Designing a small binder against a DUF2190 family protein

The surface this binder covers is a patch of short strands and loops on a DUF2190 family protein. It is rich in acidic side chains, with tyrosines, a histidine, a lysine and some small residues among them. The binder, 67 residues long, meets it with its third and fourth helices and the neighboring loops.

Target sequence: MAKAAYYQKADVIDYTNTGEAIGYHDVVVMGSLVGVAEEEIASNTTGAVAIVGAYSLPTDAADITVGMPVYWDASSGKAVKENSGSLPCAGVAVGASASGSVPVKLNVLSAVAG

Starting binder: GPPPPEWLRRLAAIRDPRENIEEVARIVREALAENGGLRPAEVRRYRREFFPDAEGYSRLSDLVYGQ

Predicted starting complex, target first:
Amino acid sequence: MAKAAYYQKADVIDYTNTGEAIGYHDVVVMGSLVGVAEEEIASNTTGAVAIVGAYSLPTDAADITVGMPVYWDASSGKAVKENSGSLPCAGVAVGASASGSVPVKLNVLSAVAG
Amino acid sequence: GPPPPEWLRRLAAIRDPRENIEEVARIVREALAENGGLRPAEVRRYRREFFPDAEGYSRLSDLVYGQ
Repeated sequence: MAKAAYYQKADVIDYTNTGEAIGYHDVVVMGSLVGVAEEEIASNTTGAVAIVGAYSLPTDAADITVGMPVYWDASSGKAVKENSGSLPCAGVAVGASASGSVPVKLNVLSAVAG
Repeated sequence: GPPPPEWLRRLAAIRDPRENIEEVARIVREALAENGGLRPAEVRRYRREFFPDAEGYSRLSDLVYGQ
């Protein structure tokens, strides 16, 4: 009979990149997870991606406030308030948007992609 | 087998990695330079052991990459 076993703390995971090269501090979408690369991760290599913590993400939205869900739009490289087009949820704002950025706690409201 | 790289021995010698994070970062930068700019697997294992949390690892990465 199989039981759960401890694996790791998982604030930061080892992510195997099968796509284009990922730059340091790029936002990385991994299914339902949204993370931040903590190193450069070349194509077909494995590198560290943070999935816990609050990160300052670029945004054009001036009216994000604490507690709002925040989505990642990879095409613009920006956090957005609205999930138009089934964008992944990066998490929840933990501070107001200001000066082109918003602090987001990662993966607070992650949902299964639909 | 072959002896471990010198930088790995130096990492292993650090008594309190989290309190000596600048020295850890210097050694990691040297390991990257020896490995063509890529983080060696031994550095990834070191992260999991001593810097498993997001805050600790982000601080280390800022010293290594953020300049």

Every structure and outcome here comes from a model's prediction, and none from an experiment. Each round makes a few swaps in the best binder so far, called the parent.

Problem: True or false: A54->S with Y65->W would outperform the starting binder.

Solution: True, in the prediction, and this becomes the parent. Both swaps sit in helix 4. S54 keeps alanine's packing and backbone hydrogen bond with target D11, and adds a bond to the backbone of target V52. The broader W65 ring still rests on target Y24 and E39 and now reaches E40. Either gain could matter.

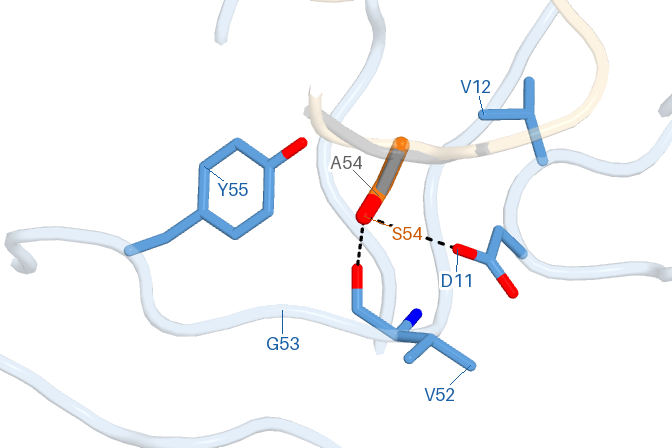
A54->S near target D11 and V52, with the old side chain gray, the new one orange and target residues blue. Only one of the repeated predictions is pictured each time, with dashes for its possible hydrogen bonds; some don't hold up in repeat predictions, and the text doesn't count them.

Problem: What is the effect of R26->E, L38->R and D62->E on binding?

Solution: Positive, the model says, and all three carry forward. E26, in helix 2, makes no lasting target contact. Loop residue R38 packs against target T45, which leucine only grazed. In helix 4, the longer E62 hydrogen-bonds to target Y24, which the parent's aspartate hardly reached. Binder Y57 also gains a bond to target E39. The credit can't be divided.

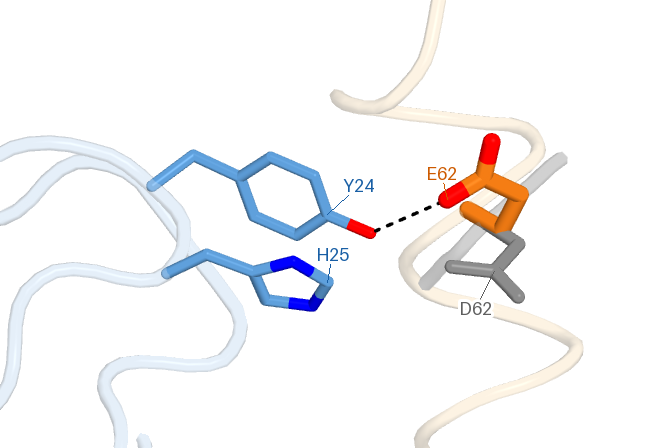
D62->E beside target Y24 and H25.

Problem: Do R39->N and W65->Y make a weaker or stronger partner for the target?

Solution: Apparently neither, by prediction, so the parent stays. Loop residue 39 trades its salt bridge with target E39 for a hydrogen bond, and Y65 no longer reaches target E40. Binder R44 takes over from R47 in pairing with target D14, which may offset the losses.

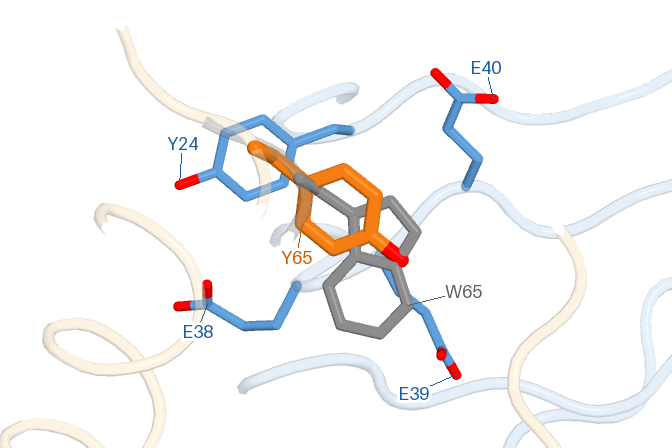
W65->Y beside target Y24, E39 and E40.

Problem: Do R39->F, S54->L and G66->N damage binding?

Solution: They do; predicted binding suffers badly. F39 touches target E39 but cannot form a salt bridge. L54, lacking a hydroxyl, packs on target V52 instead of bonding to its backbone. N66 skims target Y24 as glycine did, while binder E62 loses its bond there. The lost polar contacts are a plausible cause.

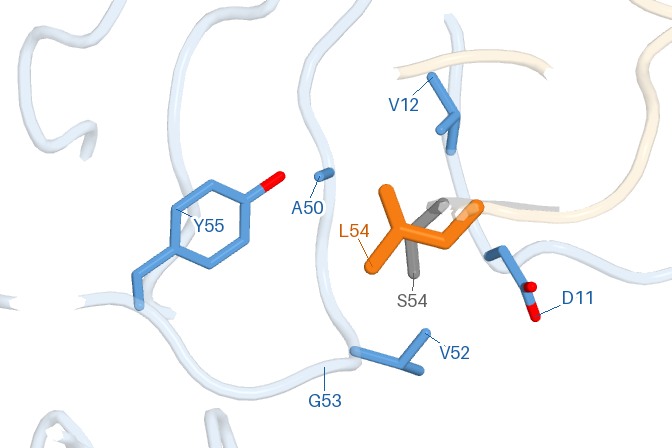
S54->L near target D11 and V52.

Problem: Do D53->F and S54->T weaken or strengthen binding?

Solution: They weaken it greatly in the model. Loop residue F53 still lies against target K9, and T54 bonds to the backbones of target D11 and V52 while touching Y55. These contacts hardly explain the drop, though removing an acid beside lysine or adding a branched residue to a helix could be costly.

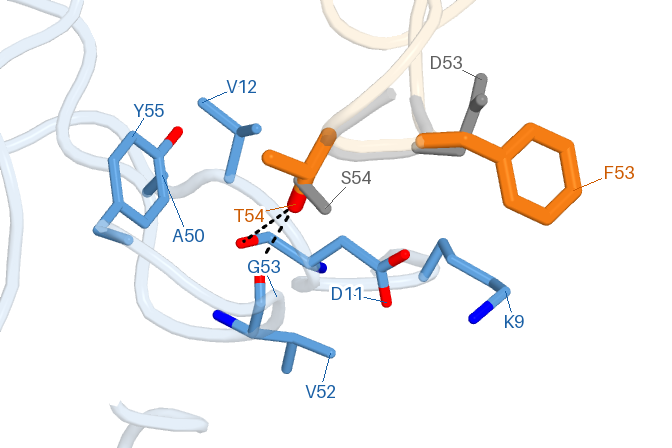
S54->T and D53->F near target K9, D11, V52 and Y55.

Problem: Is the variant with R44->Q and W65->F a poorer binder than the parent?

Solution: Yes, it is predicted to be far poorer. In helix 3, Q44 gives up arginine's packing on target T46 and only brushes D14. F65 falls short of target E40. Tyrosine also fell short in a variant that tied, so suspicion leans toward the lost arginine.

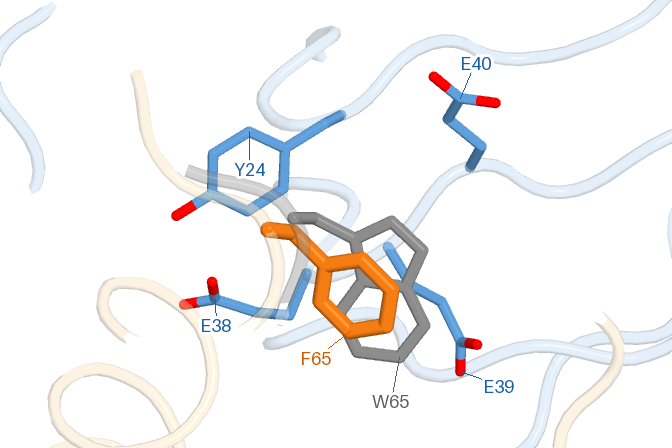
W65->F beside target Y24, E39 and E40.

Problem: True or false: R39->Y with Y57->K would outperform the parent.

Solution: False; it is expected to do far worse, and the model finds no reliable bound arrangement. In the parent, R39 pairs with target E39, while Y57 in helix 4 lies across target V12, E38 and A48. Lysine suits an acidic surface in charge but probably cannot replace that flat ring.

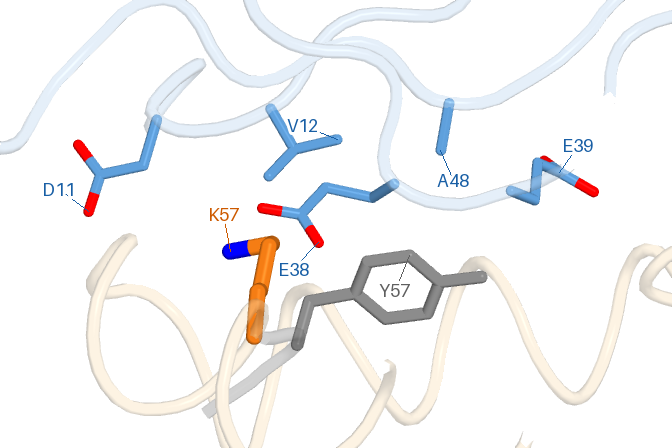
Y57->K near target V12, E38 and A48.

Problem: What is the effect of P52->A and Y57->A on binding?

Solution: Strongly negative, as computed. Loop residue A52 touches target K9 just as proline did. A57 keeps only target V12, losing E38, A48 and the bond to E39, and binder S61 loses its bond to target E38. The missing ring looks like the larger loss.

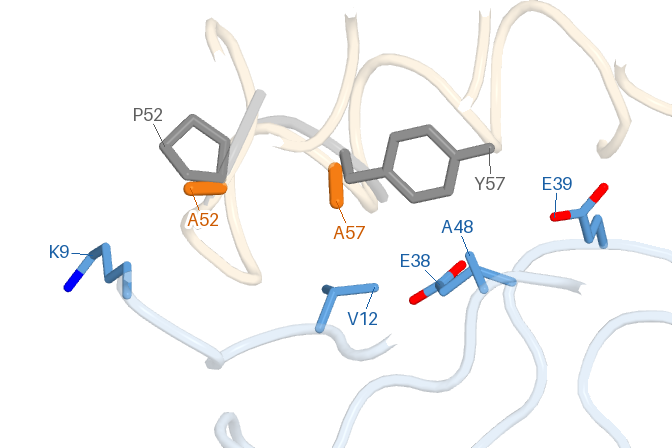
Y57->A and P52->A near target K9, V12, E38 and A48.

Problem: Do R38->L, Y57->F and S58->A make a weaker or stronger partner?

Solution: Much weaker, the prediction suggests, with no trustworthy placement on the target. The swaps remove the arginine resting on target T45, the tyrosine hydroxyl that could supply the bond to target E39, and a helix 4 serine at the edge of target E38 and Y55. Keeping a ring at 57 is not enough in this combination.

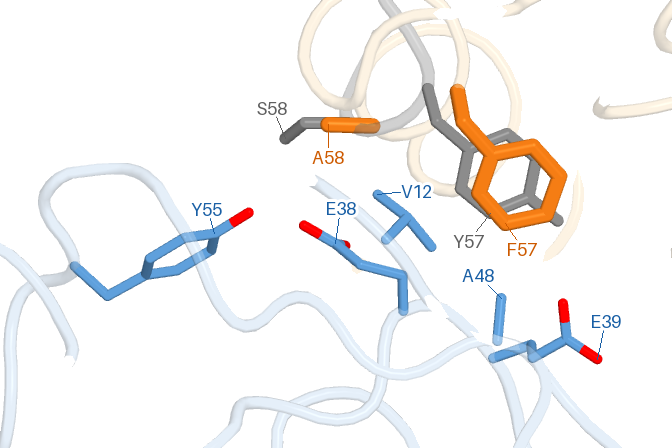
Y57->F and S58->A laid onto the parent's pose, near target V12, E38, E39 and Y55.

Problem: Is binding damaged by R47->K, D53->N and E62->A?

Solution: It is, severely, in the model, which cannot settle on a complex. The parent's R47, in helix 3, bonds to the backbone of target V12 and pairs with D14. Lysine keeps the charge but has fewer ways to hydrogen-bond. The acid beside target K9 and the side chain bonding to target Y24 go too, so the cause is unclear.

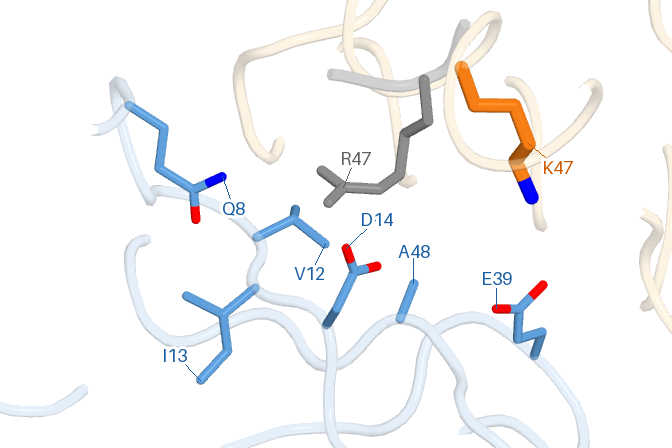
R47->K near target V12 and D14.

Problem: Do R47->M, P52->D and S58->T weaken or strengthen binding?

Solution: They sharply weaken predicted binding. Uncharged M47 holds none of arginine's contacts with target V12 and D14. D52 stays against target K9, and T58 gains a hydrogen bond to target E38, but binder R44 and Y57 each lose a contact. Losing R47 may outweigh the new bond.

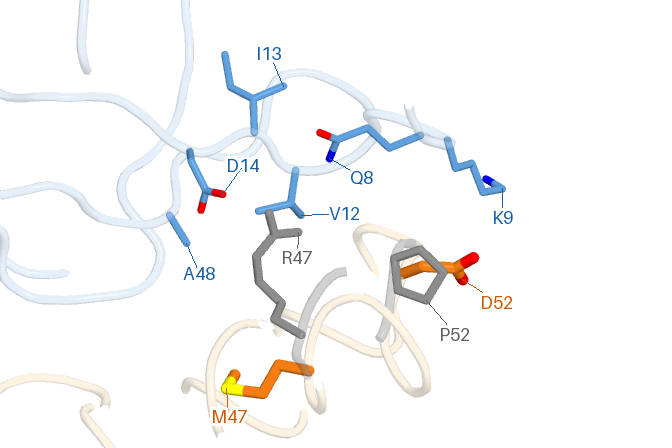
R47->M and P52->D near target K9, V12 and D14.

Problem: Do S61->I and G66->Y give a poorer binder than the parent?

Solution: Yes, a far poorer one by prediction, with no dependable docking. The parent's S61, in helix 4, sits against target E38 and hydrogen-bonds to it. Isoleucine is bulkier and has no hydroxyl, and tyrosine adds a large ring where glycine skimmed target Y24. Crowding is one possible explanation.

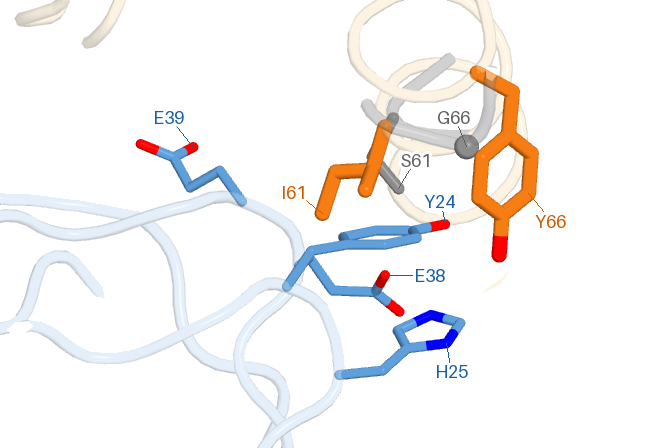
G66->Y and S61->I laid onto the parent's pose, near target Y24 and E38.

Problem: True or false: R39->Y with S58->D would outperform the parent.

Solution: True, as modelled, and this is the new parent. Y39 packs on target E39 without the salt bridge. D58 hydrogen-bonds to target H25 and packs against E38 despite their like charges. Binder S61 and E62 engage target Y24 more closely, although Y57 loses its bond to target E39. Since Y39 is tolerated here, Y57->K looks the likelier culprit in their earlier pairing.

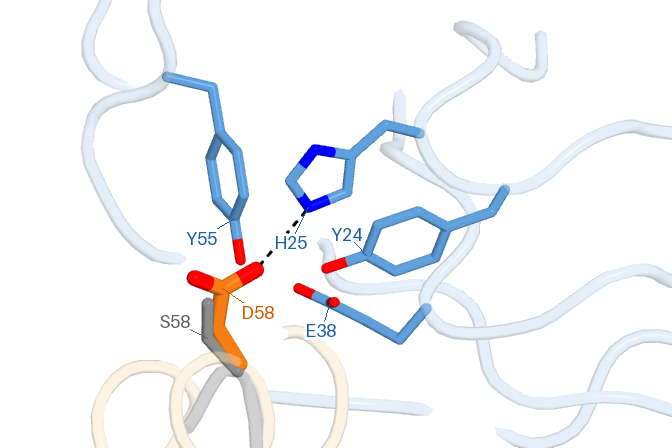
S58->D near target Y24, H25 and E38.

Problem: What effect do R44->E and G66->L have on binding?

Solution: A very negative one in the prediction, which yields no convincing complex. In this parent, R44 forms a salt bridge with target E39 and bonds to the backbone of T46. Glutamate would probably turn that attraction into repulsion, though added bulk at 66, near target Y24, may contribute.

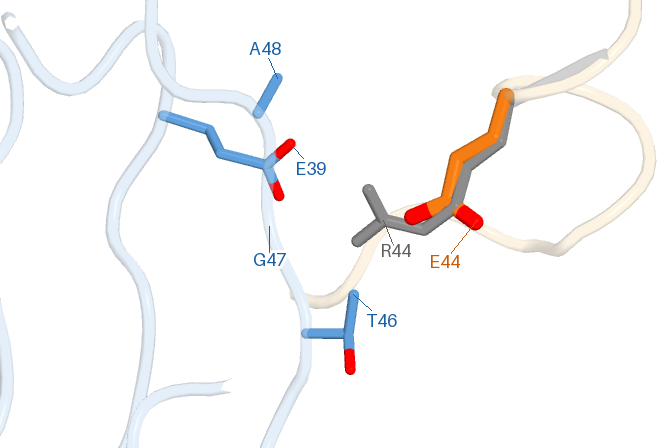
R44->E laid onto the parent's pose, near target E39 and T46.

Problem: Do D53->E and S54->Q make a weaker or stronger partner?

Solution: Far weaker, it appears from the model, and the binding position is uncertain. D53 only grazes target K9 and D11, whereas S54 is closely bonded to target D11 and V52. Glutamine may be too long for that snug spot.

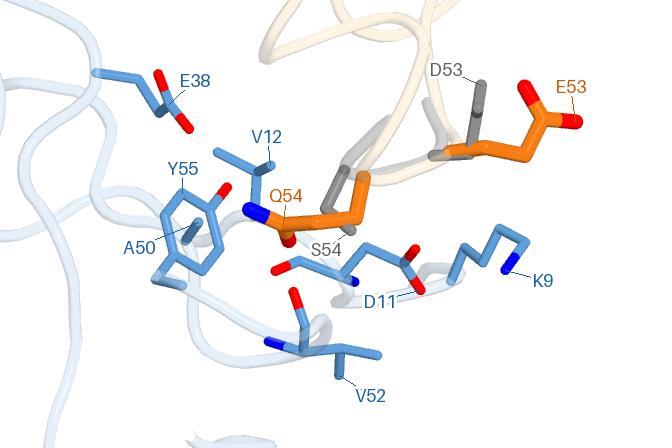
S54->Q and D53->E laid onto the parent's pose, near target K9, D11 and V52.

Problem: Do A12->L, V28->F and G56->P damage binding?

Solution: They do; computed binding suffers. These positions, in helices 1, 2 and 4, make no lasting target contact before or after. Binder D53 gains a salt bridge with target K9, but S54 loses its packing and backbone bond with target D11. The effect is presumably indirect, perhaps from proline disturbing helix 4.

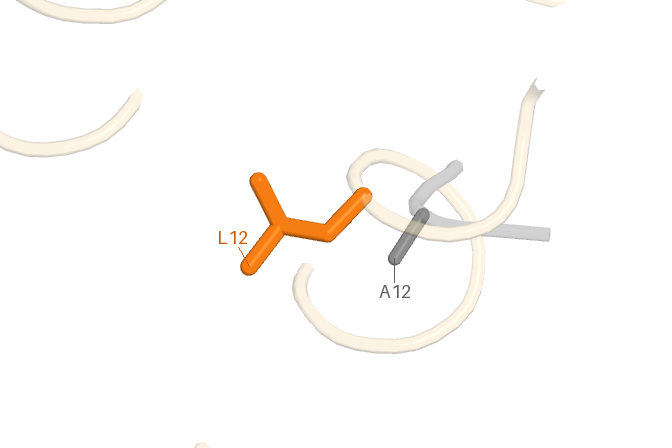
A12->L, with no target residue close enough to draw.

Problem: Do S54->H and W65->K weaken or strengthen binding?

Solution: They are predicted to weaken it greatly, leaving no credible bound structure. Histidine puts a ring where serine fits by target D11 and V52, and lysine removes the ring covering target Y24, E39 and E40. Either could be responsible.

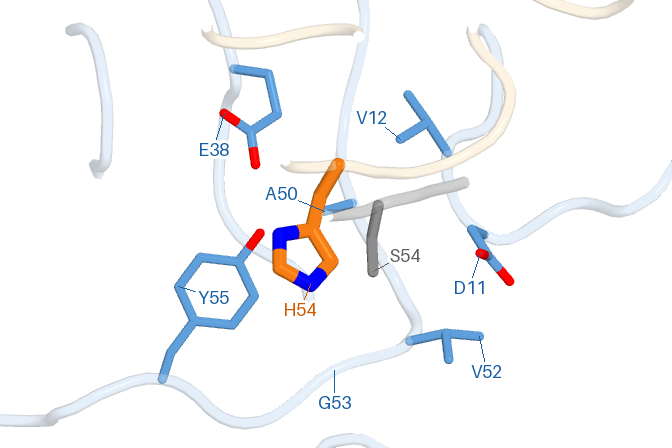
S54->H near target D11 and V52.

Problem: Is the variant with Y57->W and S61->N a poorer binder than the parent?

Solution: Yes, much poorer in the model, which cannot place it with confidence. Both swaps enlarge residues that press on target E38, one turn apart on helix 4, and there may be no room for them.

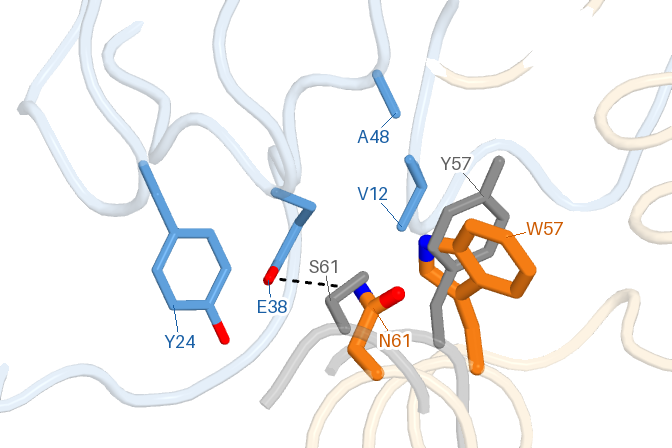
Y57->W and S61->N near target V12, Y24, E38 and A48.

The best design carries R26->E, L38->R, R39->Y, A54->S, S58->D, D62->E and Y65->W. It is predicted to bind far better than the start, with a confidently modelled interface.

Final binder: GPPPPEWLRRLAAIRDPRENIEEVAEIVREALAENGGRYPAEVRRYRREFFPDSEGYDRLSELVWGQ

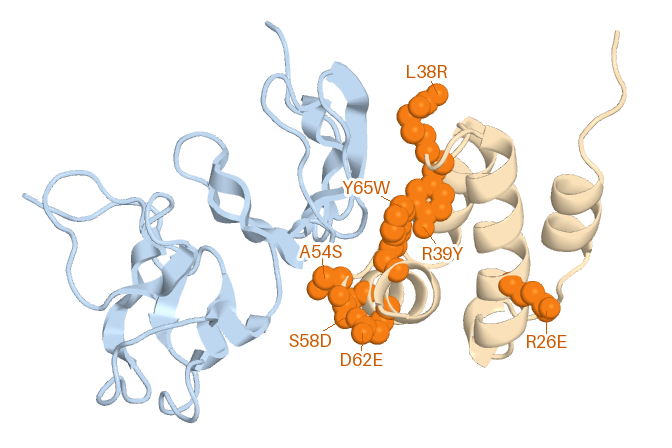
The final complex, with the target pale blue, the binder pale orange and side chains that differ from the start as orange spheres.

The predictions favor a closely fitted helix 4. That means a small serine at 54 for target D11 and V52, tyrosine at 57 over target V12, E38 and A48, and serine at 61 against target E38. They also favor aspartate at 58 for target H25, glutamate at 62 for target Y24, and tryptophan at 65 across target Y24, E39 and E40.

Outside that helix, R44 and R48 answer target E39 and D14 with positive charge, while R38, Y39 and P52 pack on target T45, E39 and K9. R47 seems worth keeping, although it has no steady contact in the final model. Because the swaps always came in groups, the warnings are inferences: avoid larger residues at 54, 61 and 66, replacements for Y57, and the loss of arginine at 44.